# A nanobody against D-aminoacyl-tRNA deacylase

Our target is D-aminoacyl-tRNA deacylase: MRAVIQRVRAAKVTVLDELVSSIGPGLCVLVGIKCSDTTTDVEYLVRKILALRLFEDEGKRWQKSVKDLQLDILCVSQFTLYHRLKGNKPDFSAAMKGEDANQLYNHFLDRLRQSYDASKIQDGKFGAYMQVHIENDGPVTIELESPQPKHSEECVDK

Our starting nanobody, numbered sequentially along its chain: QVQLVESGGGLVQAGGSLRLSCAASGFTSSALQAHWYRQAPGKEREWVAAINLATDSTHYADSVKGRFTISRDNAKNTVYLQMNSLKPEDTAVYYCNVRAAPDLRGVEYYWGQGTQVTVSA

Co-folded model of the target and the binder:
């Protein structure tokens, strides 16, 4: 399970010019789900997202987490984080598909809500074409991946 | 002036049902999300359920999943909580909360006054 975490001054999602979600200062998290991911991978990402010290305290960098500052988190599902480049056309066969991905993504959001404040956990619209507006603050961008099994070639090529 | 008014609380026997309502008025900004919270005597307020007002996506705390359903009626500007298979541990004051985005850089939270739910054994 992968995440791209950006520290933001503001972020929002629109679908067909309708505002779906909006945050002020906090984190925007793009989340990719691998075909072999389970709830164990969810627990790893939830823990890391809430604990990473990406914020300043009195001018000192890397001191506070999003949870310490009680800031918002906008999550957006991003299956393209599980790409393979076999040529110039990306292959996304390693990404979890359809309703299974939706269920695990919703479980991830529920675990964030339970481990933090449900009113501060925002999302987009799973599977929709979205405009994601990101005002990165810094910039600060962190790539994260859950621990992978040594024999993690369980995805079926299609 | 934004107002949220909860109603539909009361006394019910275990295994019974109640429907809570949260009527909203005075919004001048985009309401994004509605929540139900509850607070039992001597306990901290806990989150119960959420609905995204743009997508109708719904989410529930594990303690109520499968028993409670959050919904809305846009024509009445009202959010509902259908509570089935009620247990004594569901006894609490239930609060409606709305998250709104008055501008690009901020969000505001509005709270109702609460409605009492009491579930007797």
């Amino acid at each position: 399970m992968r995440a791209v975490i950006q520290r933001v001054r503001a972020a929002k999602v629109t679908v067909l010019d309708e505002l779906v979600s909006s945050i002020g200062p906090g984190l925007c998290v793009l989340v990719g789900i691998k075909c072999s991911d389970t709830t164990t991978d969810v627990e790893y990402l939830v823990r890391k997202i809430l604990a990473l010290r990406l914020f300043e305290d009195e001018g000192k960098r890397w001191q506070k987490s999003v949870k310490d500052l009680q800031l918002d988190i906008l999550c957006v599902s991003q299956f393209t984080l599980y790409h393979r480049l076999k040529g110039n056309k990306p292959d996304f066969s390693a990404a979890m598909k359809g309703e299974d991905a939706n269920q695990l993504y919703n479980h991830f959001l529920d675990r964030l809500r339970q481990s933090y404040d449900a009113s501060k956990i925002q999302d987009g619209k799973f599977g929709a074409y979205m405009q994601v507006h990101i005002e990165n603050d810094g910039p600060v961008t962190i790539e994260l991946e859950s621990p992978q099994p040594k024999h993690s070639e369980e995805c079926v090529d299609k | 002036q934004v107002q949220l008014v909860e109603s539909g609380g009361g006394l019910v026997q275990a295994g019974g049902s109640l429907r809570l309502s949260c009527a909203a008025s005075g919004f001048t900004s985009s309401a994004l999300q509605a929540h139900w919270y509850r607070q039992a005597p001597g306990k901290e307020r806990e989150w119960v359920a959420a609905i995204n007002l743009a997508t109708d996506s719904t989410h529930y705390a594990d303690s109520v999943k499968g028993r409670f359903t959050i919904s809305r009626d846009n024509a009445k500007n009202t959010v509902y909580l259908q509570m089935n298979s009620l247990k004594p541990e569901d006894t609490a004051v239930y609060y409606c909360n709305v998250r709104a985005a008055p501008d690009l850089r901020g969000v505001e939270y509005y709270w109702g006054q609460g409605t009492q739910v009491t579930v007797s054994a």

Every structure and binding effect described here is computed, and none has been measured.

## The binder's loops near target Val20 and Lys12

Round 1 tries T55Y in the binder's CDR2, where Thr55 rests against the target's Val20 and Lys125. Against the reference, meaning our best design so far, the T55Y variant loses heavily on predicted affinity. No reliable binding pose emerges, so we have no new contacts to inspect. A tyrosine ring may simply need more room than threonine does. We keep the starting design.

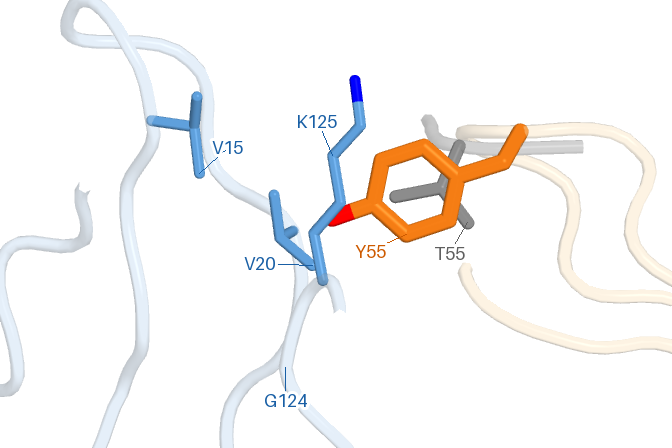
T55Y near Val20 and Lys125, with the old side chain in gray, the new one in orange and the target's residues in blue. The close-ups each come from a single predicted structure, whose polar contacts are dashed; only those that persist from model to model count as bonds in the text.

Round 2 takes us to CDR3 with L104M. The binder's Leu104 lies against the target's Lys12. The computed verdict on L104M: neutral. Methionine makes the same contact, while elsewhere the binder's Leu32 slips off target Ser22. Either greasy side chain can presumably cover the hydrocarbon part of a lysine. Leucine stays.

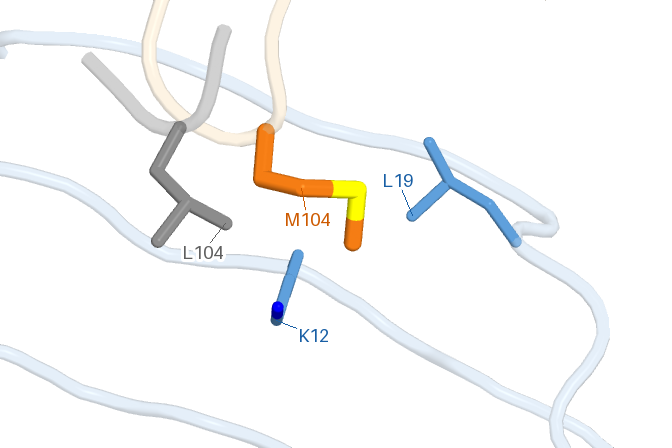
L104M beside the target's Lys12 and Leu19.

Round 3 is A54Y, back in CDR2, where Ala54 only grazes the target's Leu19 and Val20. The modelled interface for A54Y is likely far worse than that of the reference, and the variant has no trustworthy pose. As at the neighbouring position, bulk is a plausible cause: a light contact need not mean there is a cavity to fill. We retain alanine.

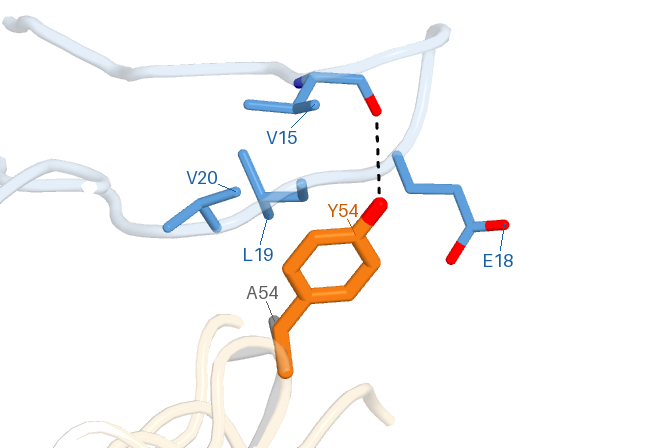
A54Y with the target's Val15, Glu18, Leu19 and Val20.

## Around target Asp72, Ser119 and Gln122

Round 4 combines Q33I+R99E. The binder's Gln33, in CDR1, hydrogen-bonds to target Gln122. Its Arg99, in CDR3, forms a salt bridge with target Asp72, hydrogen-bonds to the backbone of Ser22 and Ser119, and both bonds to and leans on Gln122. It would seem that Q33I+R99E leaves predicted affinity much lower. The pose becomes uncertain. Isoleucine's side chain cannot hydrogen-bond, and glutamate would bring a negative charge up to Asp72. Either could hurt, and we cannot divide the blame. Neither is kept.

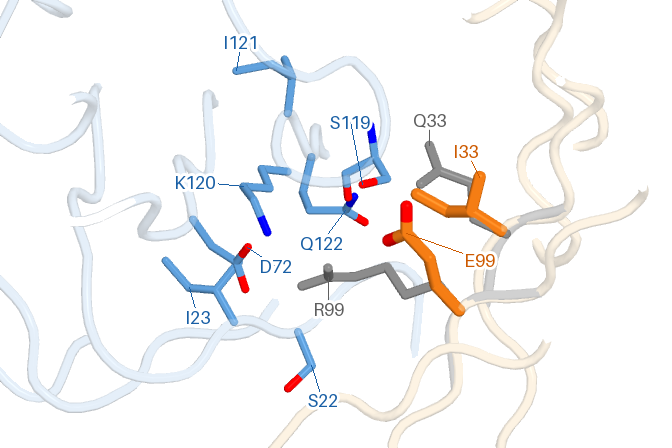
Q33I+R99E laid onto the earlier design's pose, near the target's Ser22, Asp72, Ser119 and Gln122.

Round 5 changes that arginine alone, with R99F, replacing the side chain that links target Ser22, Asp72, Ser119 and Gln122. The R99F variant falls far behind the reference on predicted affinity. Again we get no dependable pose. Phenylalanine keeps a large, flat surface but has neither charge nor hydrogen-bond donors, which suggests that packing alone cannot satisfy this polar site. The reference stands.

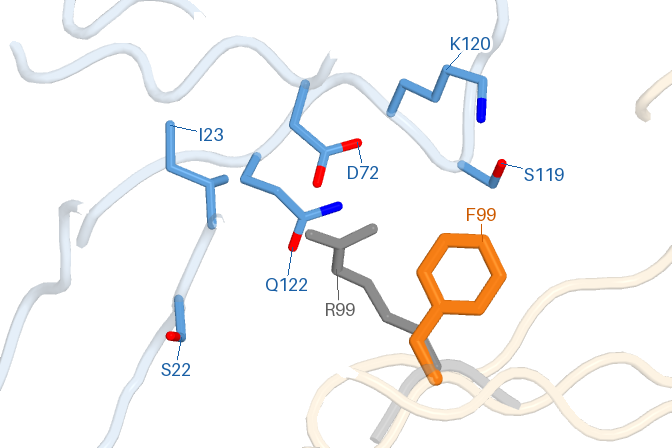
R99F laid onto the earlier design's pose, among the target's Ser22, Asp72, Ser119 and Gln122.

Round 6 pairs R99E+R105Y, both in CDR3. The binder's Arg99 holds the network around target Asp72, while its Arg105 sits close to a like charge, target Arg9. The computed verdict: a large loss. No convincing complex is found. Tyrosine might relieve the repulsion from Arg9, but any such benefit is hidden here, probably by the charge reversal at position 99. Both arginines remain.

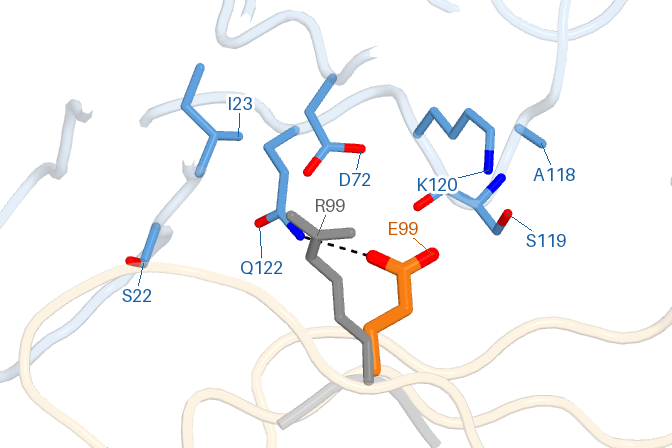
The R99E substitution near the target's Ser22, Asp72, Ser119 and Gln122.

Round 7 is R99K, which keeps a positive charge on the binder residue that pairs with target Asp72 and bonds to Ser22, Ser119 and Gln122. The modelled interface for R99K is likely much poorer than the reference's. Even lysine yields no settled pose, so charge does not appear to be enough. Arginine's flat guanidinium group can donate hydrogen bonds in several directions, and lysine's single amino group probably cannot reach all those partners. We stay with arginine.

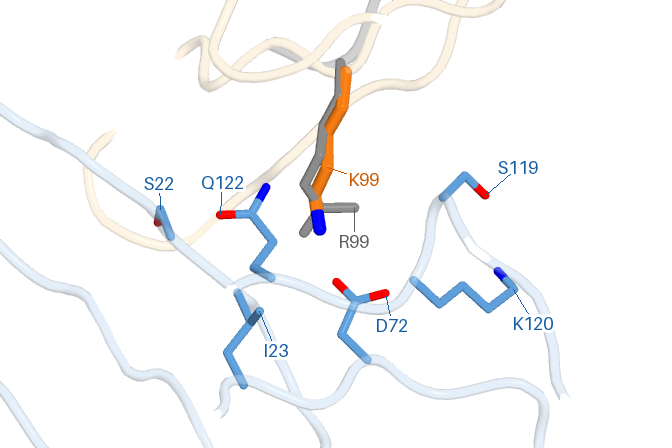
R99K with the target's Ser22, Asp72, Ser119 and Gln122.

Round 8 tries Y109N, further along CDR3, where Tyr109 lies against the target's Ser119. It would seem that Y109N leaves predicted affinity about where it was. The smaller asparagine only brushes Ser119, so the ring's packing apparently contributes little in this pose. With nothing gained, we keep tyrosine.

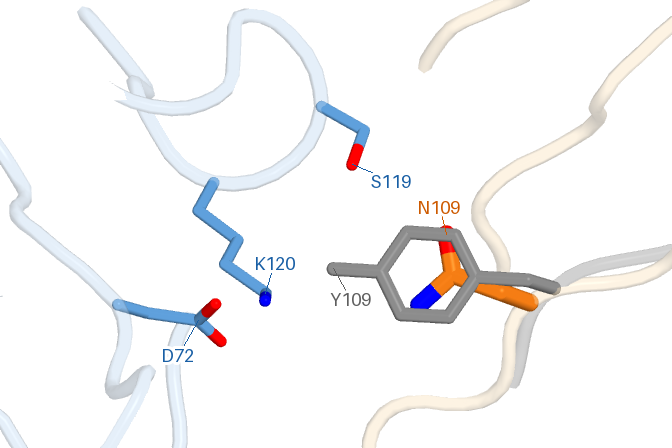
Y109N near the target's Asp72, Ser119 and Lys120.

## CDR1 and target residues 19 to 22

Round 9 is L32W. The binder's Leu32, in CDR1, sits against the target's Leu19, Ser21 and Ser22. Against the reference, the L32W variant wins by a wide margin on predicted affinity. Tryptophan covers those residues and Val20 too, and the pose shifts. The binder's Trp47 now meets target Ser119, its Leu104 makes a backbone hydrogen bond to Lys12, and its Arg105 reaches Ala10.

There are costs: binder Tyr37 loses its hydrogen bond to target Asp117, Thr55 leaves Val20, and Lys65 gives up its salt bridge to Asp110. The broad indole ring plausibly suits this stretch of the target, although some of the gain may come from the new seating. L32W becomes the reference.

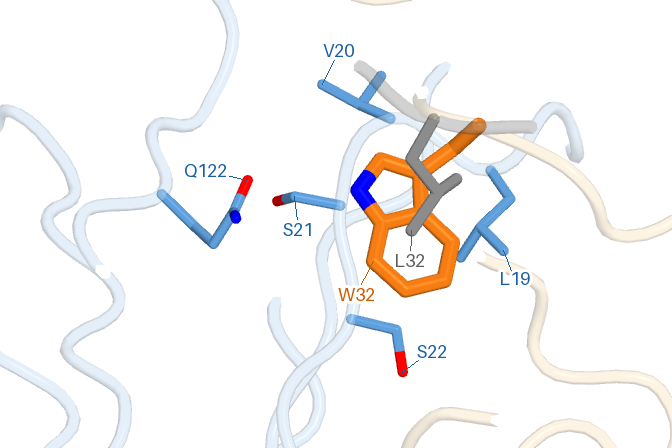
L32W against the target's Leu19, Val20, Ser21 and Ser22.

## The middle of CDR3

Round 10 tries P102D, at a binder proline that has no lasting contact with the target. The computed verdict on P102D: neutral. Aspartate finds no steady partner either. Nearby, the binder's Leu104 loses its backbone bond to target Lys12, and its Arg105 stops packing on Ala10 and Glu135. The loop seems able to give up those contacts at little net cost. Proline stays.

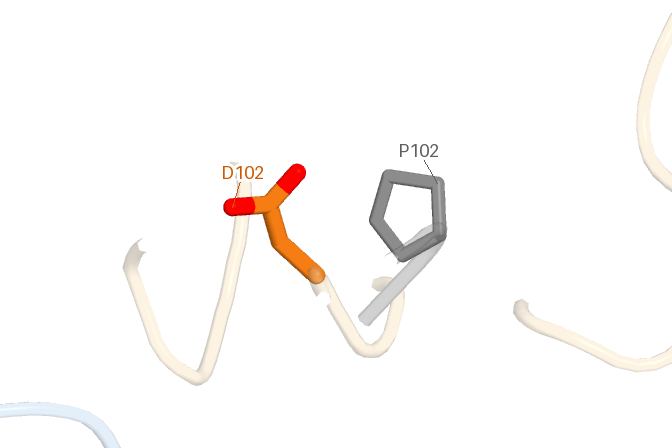
P102D with the old binder laid onto the new pose and no target residue close enough to be drawn.

Round 11 is G106P. The binder's Gly106 makes a backbone hydrogen bond to the target's Ser22. The modelled interface for G106P is likely far worse than that of the reference. Proline has no consistent contact with the target. The binder's Leu104 also loses its bond to Lys12, and its Arg105 loses both packing and a salt bridge with target Glu135. Glycine permits backbone angles that proline forbids, so the loop may be forced into a less suitable shape. We keep glycine.

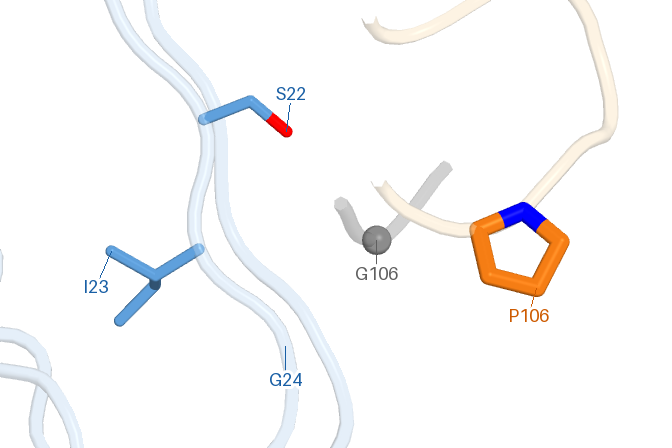
G106P beside the target's Ser22, Ile23 and Gly24.

Round 12 tries R105Y+G106P. In the reference, binder Arg105 lies against target Ala10 and Glu135 and forms a salt bridge with the latter, while Gly106 bonds to Ser22. It would seem that the pair leaves predicted affinity much lower. Tyr105 makes no stable contact, binder Thr55 comes off target Lys125, and Leu104 again loses Lys12.

Notice, though, that this time proline keeps a backbone bond to target Ser22 and packs against Ala10 and Gly24. Losing the Ser22 bond therefore cannot explain both proline results. A constrained loop and the missing Glu135 salt bridge fit both, though neither is proven. The reference is unchanged.

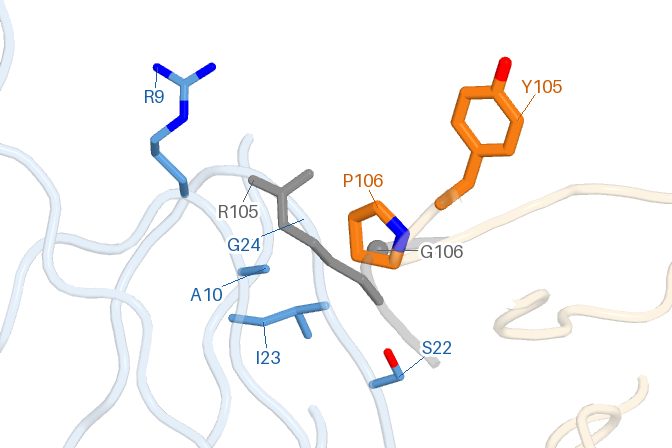
R105Y+G106P with the old binder laid onto the new pose, near the target's Arg9, Ala10, Ser22 and Gly24.

## CDR1 and CDR3 along the target's strands and Ser119

Round 13 combines W32N+H35T in CDR1. The binder's Trp32 covers target Leu19 through Ser22, and its His35 rests on Ser119. Against the reference, the W32N+H35T variant wins on predicted affinity. Both new side chains make only faint contact, Asn32 with target Gln122 and Thr35 with Ser119, and the pose shifts again.

The binder's Gln33 gains a hydrogen bond to the backbone of target Ala118, and its Tyr37 regains the bond to Asp117 and packs there too. Meanwhile binder Trp47 leaves Ser119, and Asn52 and Ala54 lose their contacts with target Val20. Smaller side chains may let the nanobody settle toward Asp117 and Ala118, but we cannot credit either substitution alone. Tryptophan was evidently only one way to improve on the starting design. We carry both substitutions forward.

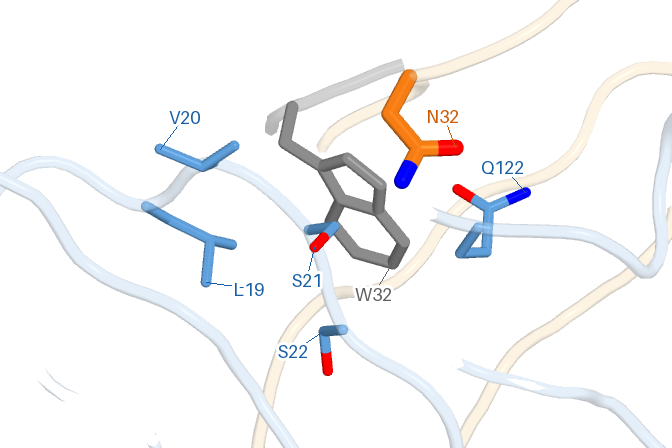
The W32N substitution near the target's Leu19, Val20, Ser21, Ser22 and Gln122.

Round 14 revisits P102D on this new reference, where the binder's Pro102 still has no regular partner on the target. The computed verdict this time: a gain. Asp102 itself only skims target Leu19. However, its binder neighbour Asp103 forms a salt bridge with target Lys12, and binder Arg105 no longer sits close to Arg9. Replacing proline may let the loop arrange its charges better. The same substitution was neutral in round 10, so its value appears to depend on the surrounding design. P102D joins the reference.

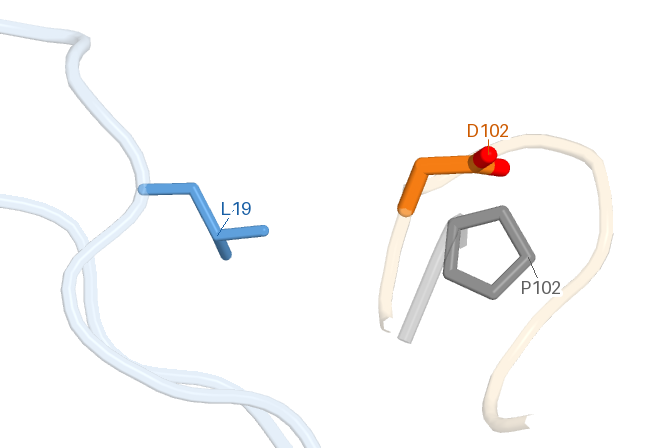
P102D beside the target's Leu19.

## The binder residues facing target Gln122 and Ser119

Round 15 pairs N32M+R99F. The binder's Asn32 lightly touches target Gln122, while its Arg99 still bonds to Asp72, Gln122 and the backbone of Ser22. The modelled interface for N32M+R99F is likely much worse than the reference's. No credible pose appears. R99F alone had this effect in round 5, so losing arginine is the probable cause, and we learn little about methionine. Neither substitution is adopted.

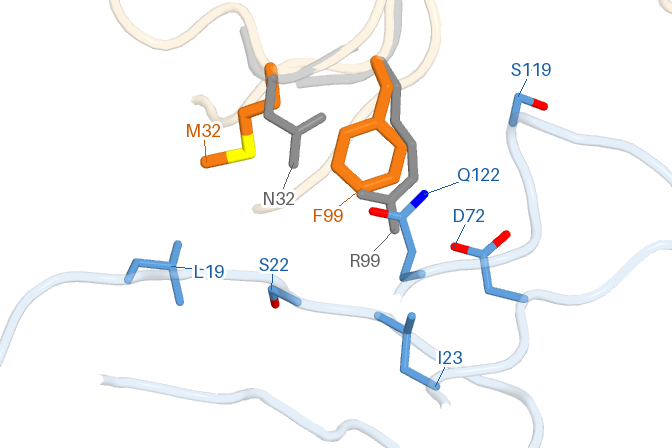
N32M+R99F laid onto the earlier design's pose, near the target's Leu19, Ser22, Asp72 and Gln122.

Round 16 is Q33T. The binder's Gln33 hydrogen-bonds to target Gln122 and to the backbone of Ala118. It would seem that Q33T leaves predicted affinity roughly where it was. The shorter threonine makes neither bond and just grazes Gln122, and binder Tyr109 loses a hydrogen bond to the backbone of Ser119. But the binder's Asn32 picks up a bond to Gln122, which may partly compensate. We keep glutamine.

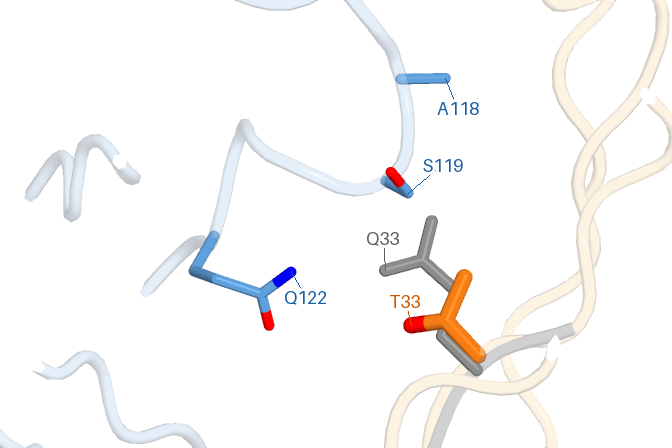
Q33T with the target's Ala118, Ser119 and Gln122.

Round 17 tries N32W+R99Q, changing the binder asparagine that brushes target Gln122 and the arginine that ties together Ser22, Asp72 and Gln122. Against the reference, this variant loses badly on predicted affinity, and its pose cannot be placed with confidence. Glutamine can hydrogen-bond, but it is shorter than arginine and uncharged. Since tryptophan at position 32 helped earlier, R99Q is the likelier cause, though this pair does not isolate it. The reference holds.

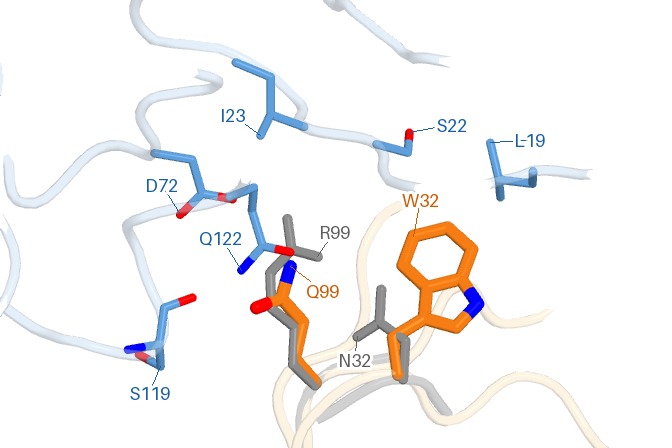
N32W+R99Q laid onto the earlier design's pose, near the target's Leu19, Ser22, Asp72 and Gln122.

Round 18 is N97L, at the base of CDR3, where the binder's Asn97 makes only slight contact with target Ser119. The computed verdict on N97L: neutral. Leucine is just as peripheral, and binder Tyr109 loses its bond to the Ser119 backbone. This position seems to touch too little of the target for its polarity to matter much. Asparagine stays.

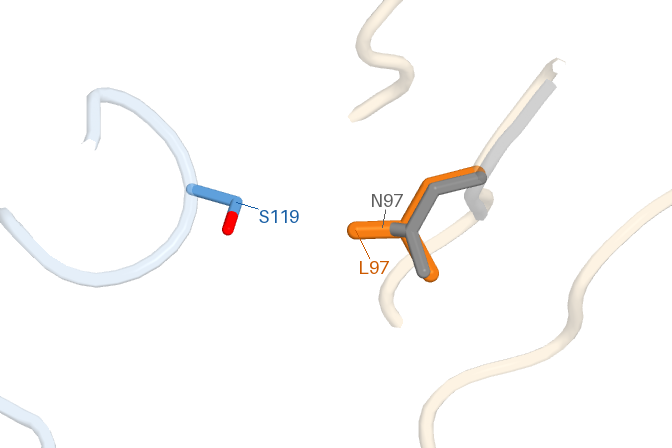
N97L near the target's Ser119.

## The whole interface

Our best design comes from round 14. It carries L32N+H35T+P102D relative to the start, has a confidently modelled interface, and is predicted to bind far better than the starting nanobody.

Its sequence is: QVQLVESGGGLVQAGGSLRLSCAASGFTSSANQATWYRQAPGKEREWVAAINLATDSTHYADSVKGRFTISRDNAKNTVYLQMNSLKPEDTAVYYCNVRAADDLRGVEYYWGQGTQVTVSA

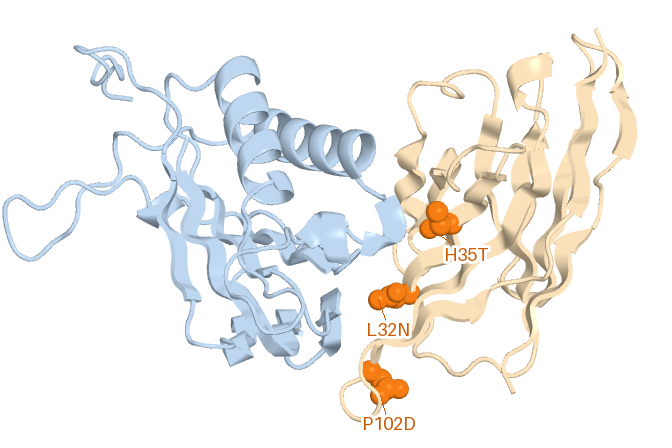
The final complex, with the target in pale blue, the binder in pale orange and the side chains that differ from the start as orange spheres.

So what does this target want? Above all, the predictions favor arginine at binder position 99, pairing with target Asp72 and bonding to Gln122 and the Ser22 backbone. Every variant without it, even the lysine one, lacks a reliable pose.

The modelled interface also relies on the nanobody's framework, facing a helical stretch of the target. Binder Tyr37 hydrogen-bonds to Asp117 and Ser119, and Trp47 spreads over Arg113, Gln114, Asp117 and Ala118. His59 in CDR2 bonds to Arg113, the backbones of Tyr60 and Asp62 bond to Gln114, and Lys65 pairs with Asp110. These aromatic and polar residues were never varied, so their individual worth is untested.

In CDR3, the predictions favor aspartate at 102, with Asp103 meeting target Lys12 and the hydrophobic Val107 resting on Ile23. In CDR1, they favor the small polar pair Asn32 and Thr35, taken together. Gln33 and Tyr109 supply hydrogen bonds in the final model, yet each tolerated a substitution when tried, as did positions 97 and 104.

The predictions argue against tyrosine at binder positions 54 and 55, proline at 106, and any of the tested replacements for Arg99. They favor preserving that polar anchor while adjusting the residues that appear to govern how the nanobody and its loops sit on the target.